A valine on a helix of ferredoxin, an iron–sulfur electron carrier, lies where both chains of an antibody Fv meet this target.

Target sequence: MPKVTFLIDNKTAEAQDGELLREVCQKNDFTLPFGCENGLCGTCLVAIKSGAEHLSPKTDQEKETLDVLMAYEDQRLACQCRVRGGDVTFDLE

Starting antibody: VH: EVQLVESGGGLVQPGGSLRLSCAASGFTSNRYLDHWVRQAPGKGLEWVAYIGSNGGYTSYADSVKGRFTISADTSKNTAYLQMNSLRAEDTAVYYCARLEIFPGTGFNIDYWGQGTLVTVSS VL: DIQMTQSPSSLSASVGDRVTITCRASQSIGTVLAWYQQKPGKAPKLLIYSASTLQSGVPSRFSGSGSGTDFTLTISSLQPEDFATYYCQQESLFSLTFGQGTKVEIK

All structures here are modelled, and each reported effect rests on a computed assessment of the interface rather than a measurement. Antibody residues are marked HC (heavy chain) or LC (light chain) and numbered sequentially along each chain; unmarked residues, like that valine, Val68, are the target's. Each round modifies the reference, the best design so far.

Is predicted binding lower or higher with tryptophan in place of HC Phe107 and glutamate in place of LC Phe94? Much lower. The tryptophan keeps the contacts with Cys41 and Leu69 and adds Gly42. The glutamate retains Leu40 but loses Glu64 and Val68, and HC Tyr57 stops hydrogen-bonding to Glu64. Lost packing may matter, but neither substitution is tested alone.

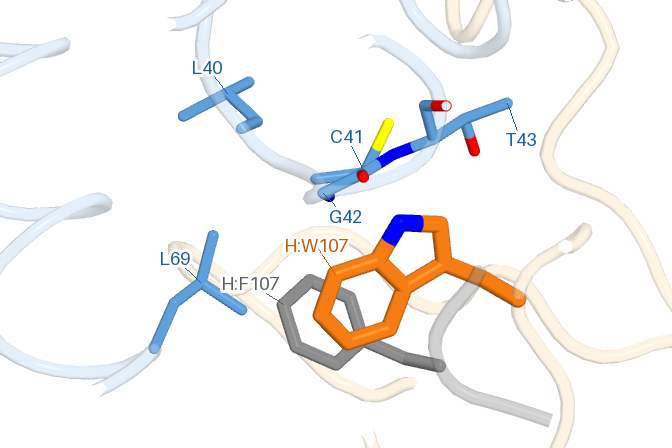
Tryptophan (orange) in place of HC Phe107 (gray), with the target's Cys41, Gly42 and Leu69 (blue). The close-ups each come from a single predicted structure, whose polar contacts are dashed; a bond that most other predictions lack is treated as absent in the text.

Does the variant with tryptophan in place of both HC Gly52 and LC Leu93 enhance predicted binding? No, it greatly reduces it. The glycine grazes Met70, while the leucine makes a backbone hydrogen bond with Leu40 and rests against Thr65 and Val68. The variant cannot be placed reliably, so crowding by the bulky rings is only a guess.

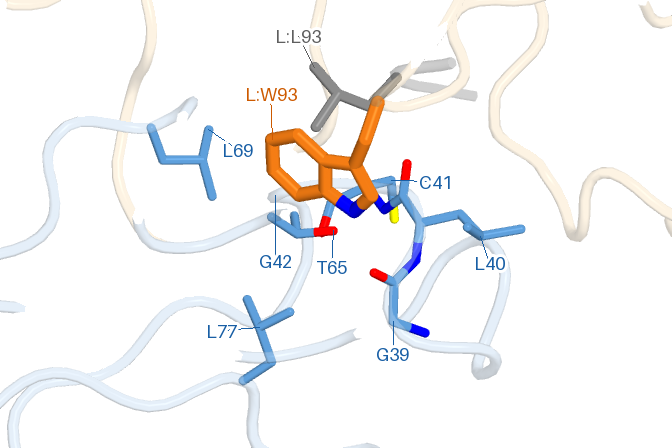
Tryptophan in place of LC Leu93, overlaid on the earlier pose near Leu40, Thr65 and Leu69.

Are lysine in place of HC Tyr57 and leucine in place of HC Phe107 harmful or helpful? Helpful, by prediction, and both enter the reference. The lysine trades a hydrogen bond to Glu64 for a salt bridge with Asp67, still touching Val68. The leucine keeps Cys41 and Leu69 and adds Gly42. Elsewhere, HC Arg31 gains Met70 and Gln75, and HC Pro103 gains Leu45. A positive charge plausibly suits this acidic helix, though the credit is shared.

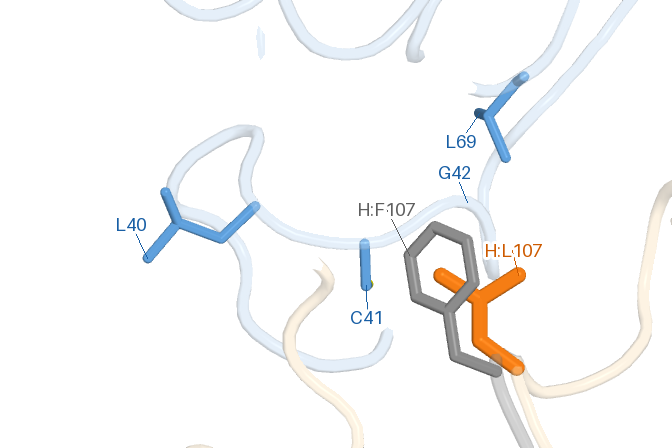
Leucine in place of HC Phe107, beside Cys41, Gly42 and Leu69.

Do glutamate in place of HC Arg31 and arginine in place of HC Lys57 strengthen the antibody's hold? No, predicted binding gets far weaker. HC Arg31 hydrogen-bonds to Gln75 and the Met70 backbone and lies against Met70 and Tyr72; the shorter glutamate hardly reaches them. That loss seems to outweigh the new arginine's extra salt bridge with Glu64.

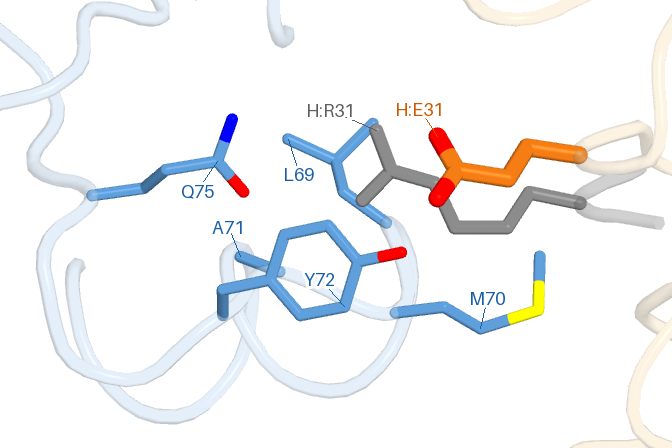
Glutamate in place of HC Arg31, with Met70, Tyr72 and Gln75.

Is modelled binding lower or higher with phenylalanine in place of HC Leu33 and lysine in place of LC Leu93? Lower. The phenylalanine preserves contact with Val68, though HC Tyr50 loses it. The lysine pairs with Glu64 but gives up the Leu40 backbone bond and packing against Val68 and Leu69, suggesting that this spot prefers a nonpolar side chain of moderate size.

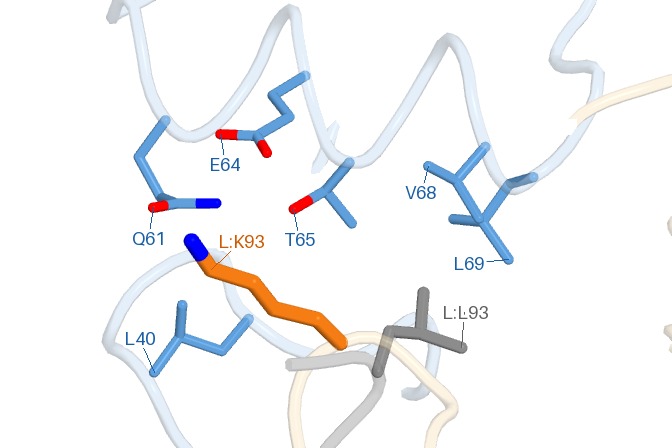
Lysine in place of LC Leu93, with Leu40, Glu64 and Val68.

Does the variant with serine in place of HC Arg31 and arginine in place of HC Tyr50 enhance binding? No, it reduces predicted binding. Serine keeps none of the links to Met70, Tyr72 and Gln75, and the new arginine only brushes Val68, where the tyrosine was seated. Either loss could contribute.

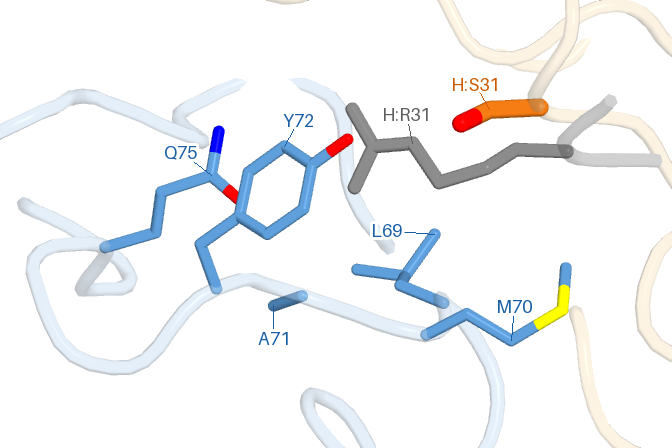
Serine in place of HC Arg31, with Met70, Tyr72 and Gln75.

Is it harmful or helpful to put glutamate in place of HC Tyr50, phenylalanine in place of HC Gly104 and serine in place of LC Thr31? Harmful, the prediction suggests. The phenylalanine settles against Leu92, which glycine only skims. However, the glutamate nearly loses Val68, and the serine lacks the threonine's hydrogen bonds to the Phe34 and Gly35 backbone.

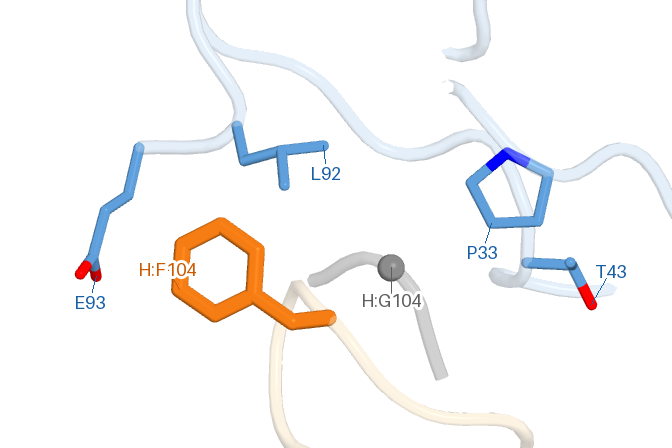
Phenylalanine in place of HC Gly104, with Pro33, Thr43 and Leu92.

Do lysine in place of HC Arg31 and aspartate in place of HC Ser53 strengthen the hold? No, computed binding weakens. Lysine keeps the Met70 backbone bond and the Tyr72 contact but misses Gln75, perhaps for want of arginine's broad, forked tip. The aspartate sits closer against Met70 than serine does, while HC Asn54 loses that contact.

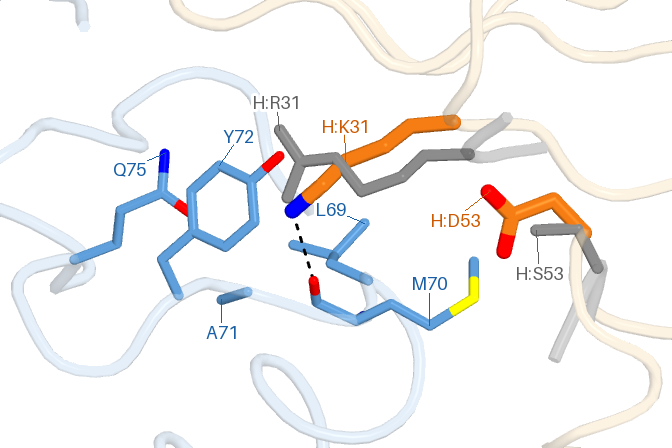
Lysine in place of HC Arg31 and aspartate in place of HC Ser53, with Met70, Tyr72 and Gln75.

Is expected binding lower or higher with tryptophan in place of HC Tyr50 and aspartate in place of HC Gly104? Lower. Tryptophan still covers Val68, while aspartate, like glycine, only grazes Leu92 and may be an unwelcome charge there. HC Arg31 also loses Gln75, HC Pro103 loses Leu45, and HC Leu107 loses Gly42.

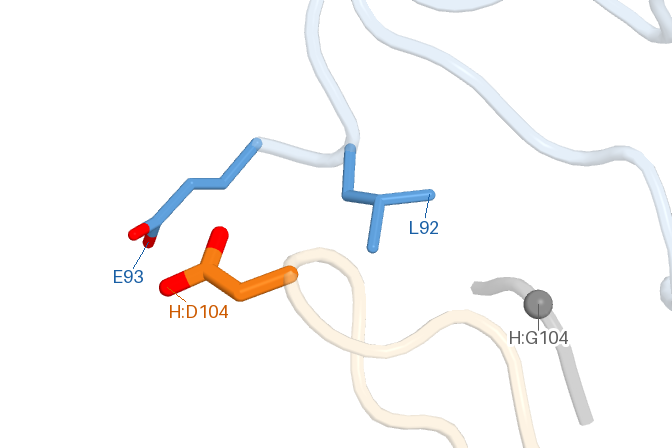
Aspartate in place of HC Gly104 near Leu92 and Glu93, with the old binder overlaid on the new pose.

Does the variant with valine in place of HC Tyr32, aspartate in place of LC Gly30 and tyrosine in place of LC Phe94 enhance binding? No, predicted binding falls. The valine stays at the fringe of Met70. The aspartate gains Cys36 but approaches Glu37, inviting repulsion, and the new tyrosine keeps Leu40 while losing Glu64, Thr65 and Val68.

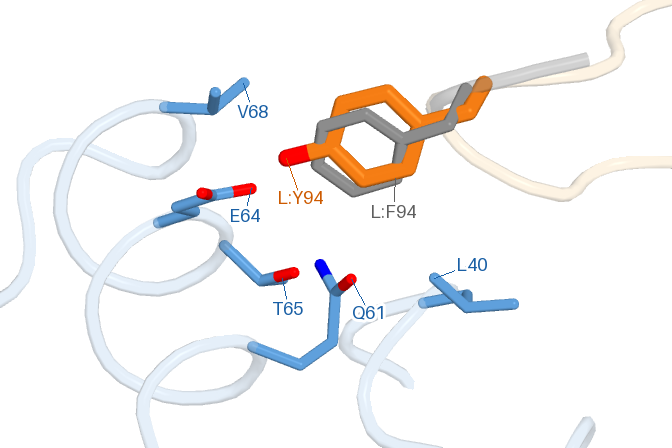
Tyrosine in place of LC Phe94, with Leu40, Glu64 and Val68.

Are isoleucine in place of HC Pro103 and glutamate in place of HC Leu107 harmful or helpful? Harmful, as modelled. The isoleucine adds Glu93 to proline's contacts with Leu45 and Leu92. The glutamate hydrogen-bonds to the Gly42 backbone but loses Leu69; shielding its charge from water may cost more than that bond repays.

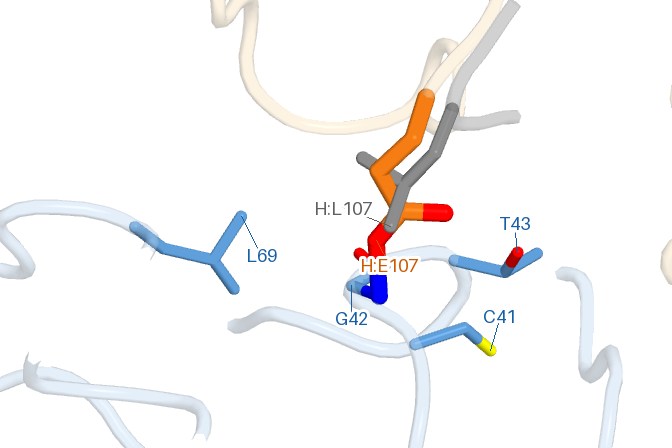
Glutamate in place of HC Leu107, with Cys41, Gly42 and Leu69.

Do asparagine in place of HC Gly52, threonine in place of HC Leu99 and isoleucine in place of LC Leu93 strengthen the hold? Yes, predicted binding strengthens, and all three join the reference. Where glycine offers little, asparagine hydrogen-bonds to the backbone of Asp67 and Val68 and leans on Met70. Isoleucine keeps the Leu40 backbone bond and nestles against Leu40, Thr65 and Val68. HC position 99 has no lasting contact either way, while HC Gly104 gains a backbone bond with Thr43. The new hydrogen bonds are a plausible cause, but no substitution is isolated.

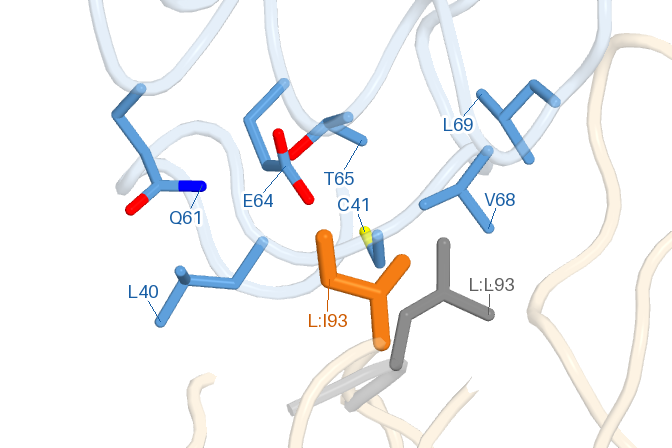
Isoleucine in place of LC Leu93, with Leu40, Thr65 and Val68.

Is predicted binding lower or higher with threonine in place of LC Ser92 and glutamate in place of LC Phe94? Higher, and both are carried forward. Each position still touches Leu40, and the glutamate drops Gln61 and Glu64, so the contacts do not explain the gain. The same glutamate belongs to the first round's much weaker variant, suggesting that the accompanying substitutions matter.

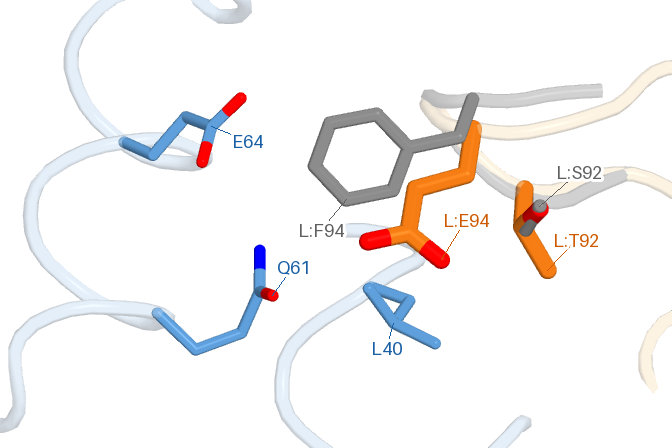
Glutamate in place of LC Phe94 and threonine in place of LC Ser92, with Leu40, Gln61 and Glu64.

Does the variant with aspartate in place of HC Ser53 and serine in place of LC Glu94 enhance binding? No, it reduces computed binding. The aspartate maintains contact with Met70, but the new serine, perhaps too short, lets go of Leu40. HC Leu107 also parts from Cys41, and LC Ile93 from Glu64.

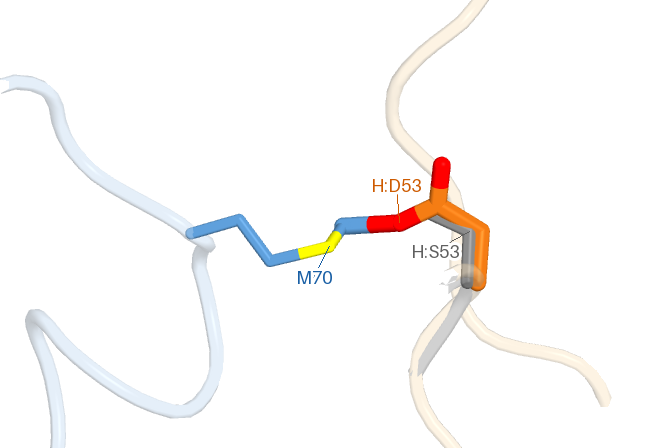
Aspartate in place of HC Ser53, beside Met70.

Is leucine in place of both HC Arg31 and HC Lys57 harmful or helpful? Very harmful, by prediction. At HC position 57, leucine touches Asp67 and Val68, just as lysine does in this reference. At HC position 31 it keeps Met70 packing but loses Tyr72 and the hydrogen bonds, probably the costlier change.

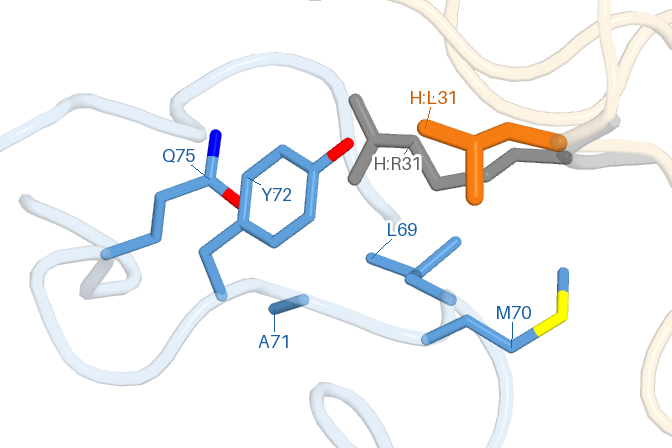
Leucine in place of HC Arg31, with Met70, Tyr72 and Gln75.

Do tryptophan in place of HC Asn54, valine in place of HC Lys57 and methionine in place of HC Leu107 strengthen the hold? No, modelled binding gets weaker. Each keeps its predecessor's partners: Met70 for tryptophan, Asp67 and Val68 for valine, and Cys41 for methionine. HC Ser53 loses Met70 while HC Leu33 gains Val68. These contacts explain little, though removing a positive charge near Asp67 may matter.

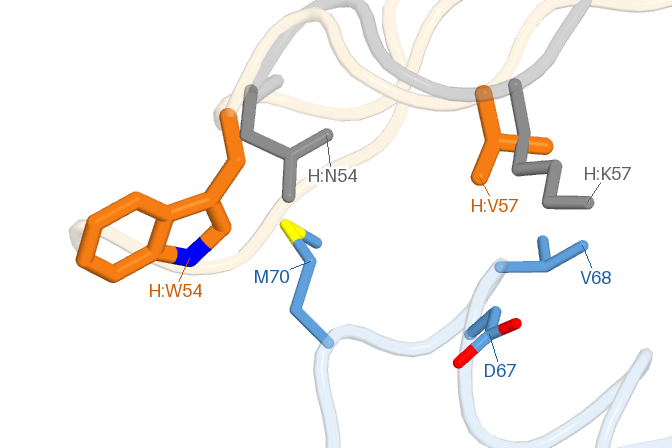
Valine in place of HC Lys57 and tryptophan in place of HC Asn54, with Asp67, Val68 and Met70.

The best design comes from round thirteen and carries HC Asn52, HC Lys57, HC Thr99, HC Leu107, LC Thr92, LC Ile93 and LC Glu94. It is predicted to bind far better than the start, with a confidently modelled interface.

Final sequence: VH: EVQLVESGGGLVQPGGSLRLSCAASGFTSNRYLDHWVRQAPGKGLEWVAYINSNGGKTSYADSVKGRFTISADTSKNTAYLQMNSLRAEDTAVYYCARTEIFPGTGLNIDYWGQGTLVTVSS VL: DIQMTQSPSSLSASVGDRVTITCRASQSIGTVLAWYQQKPGKAPKLLIYSASTLQSGVPSRFSGSGSGTDFTLTISSLQPEDFATYYCQQETIESLTFGQGTKVEIK

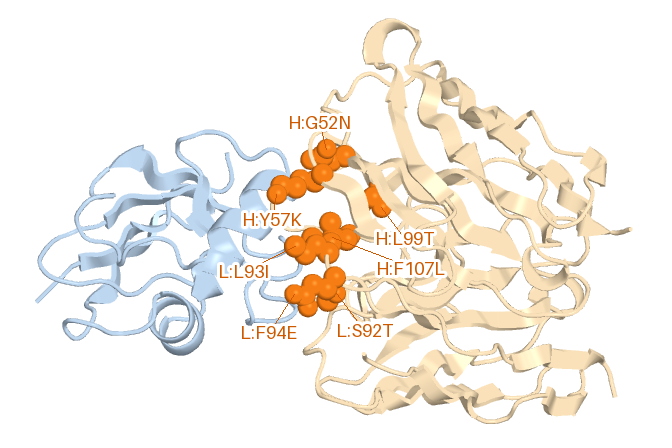
The final complex, with the target pale blue, the binder pale orange and the side chains that differ from the start as orange spheres.

Against this ferredoxin, the predictions favor hydrogen bonds to exposed backbone, surrounded by compact packing. They favor arginine at HC 31 for Met70, Tyr72 and Gln75, asparagine at HC 52 for the backbone of Asp67 and Val68, glycine at HC 104 for Thr43, and threonine at LC 31 for Phe34 and Gly35. Tyrosine at HC 50 suits Val68, lysine at HC 57 suits Asp67, and medium-sized aliphatic side chains at LC 93 and HC 107 suit Leu40 and Cys41. The predictions disfavor replacing HC Arg31, putting tryptophan at HC 52 or LC 93, and adding charge at HC 50, HC 104, HC 107 or LC 93. Because every round combines substitutions, each of these preferences remains an inference.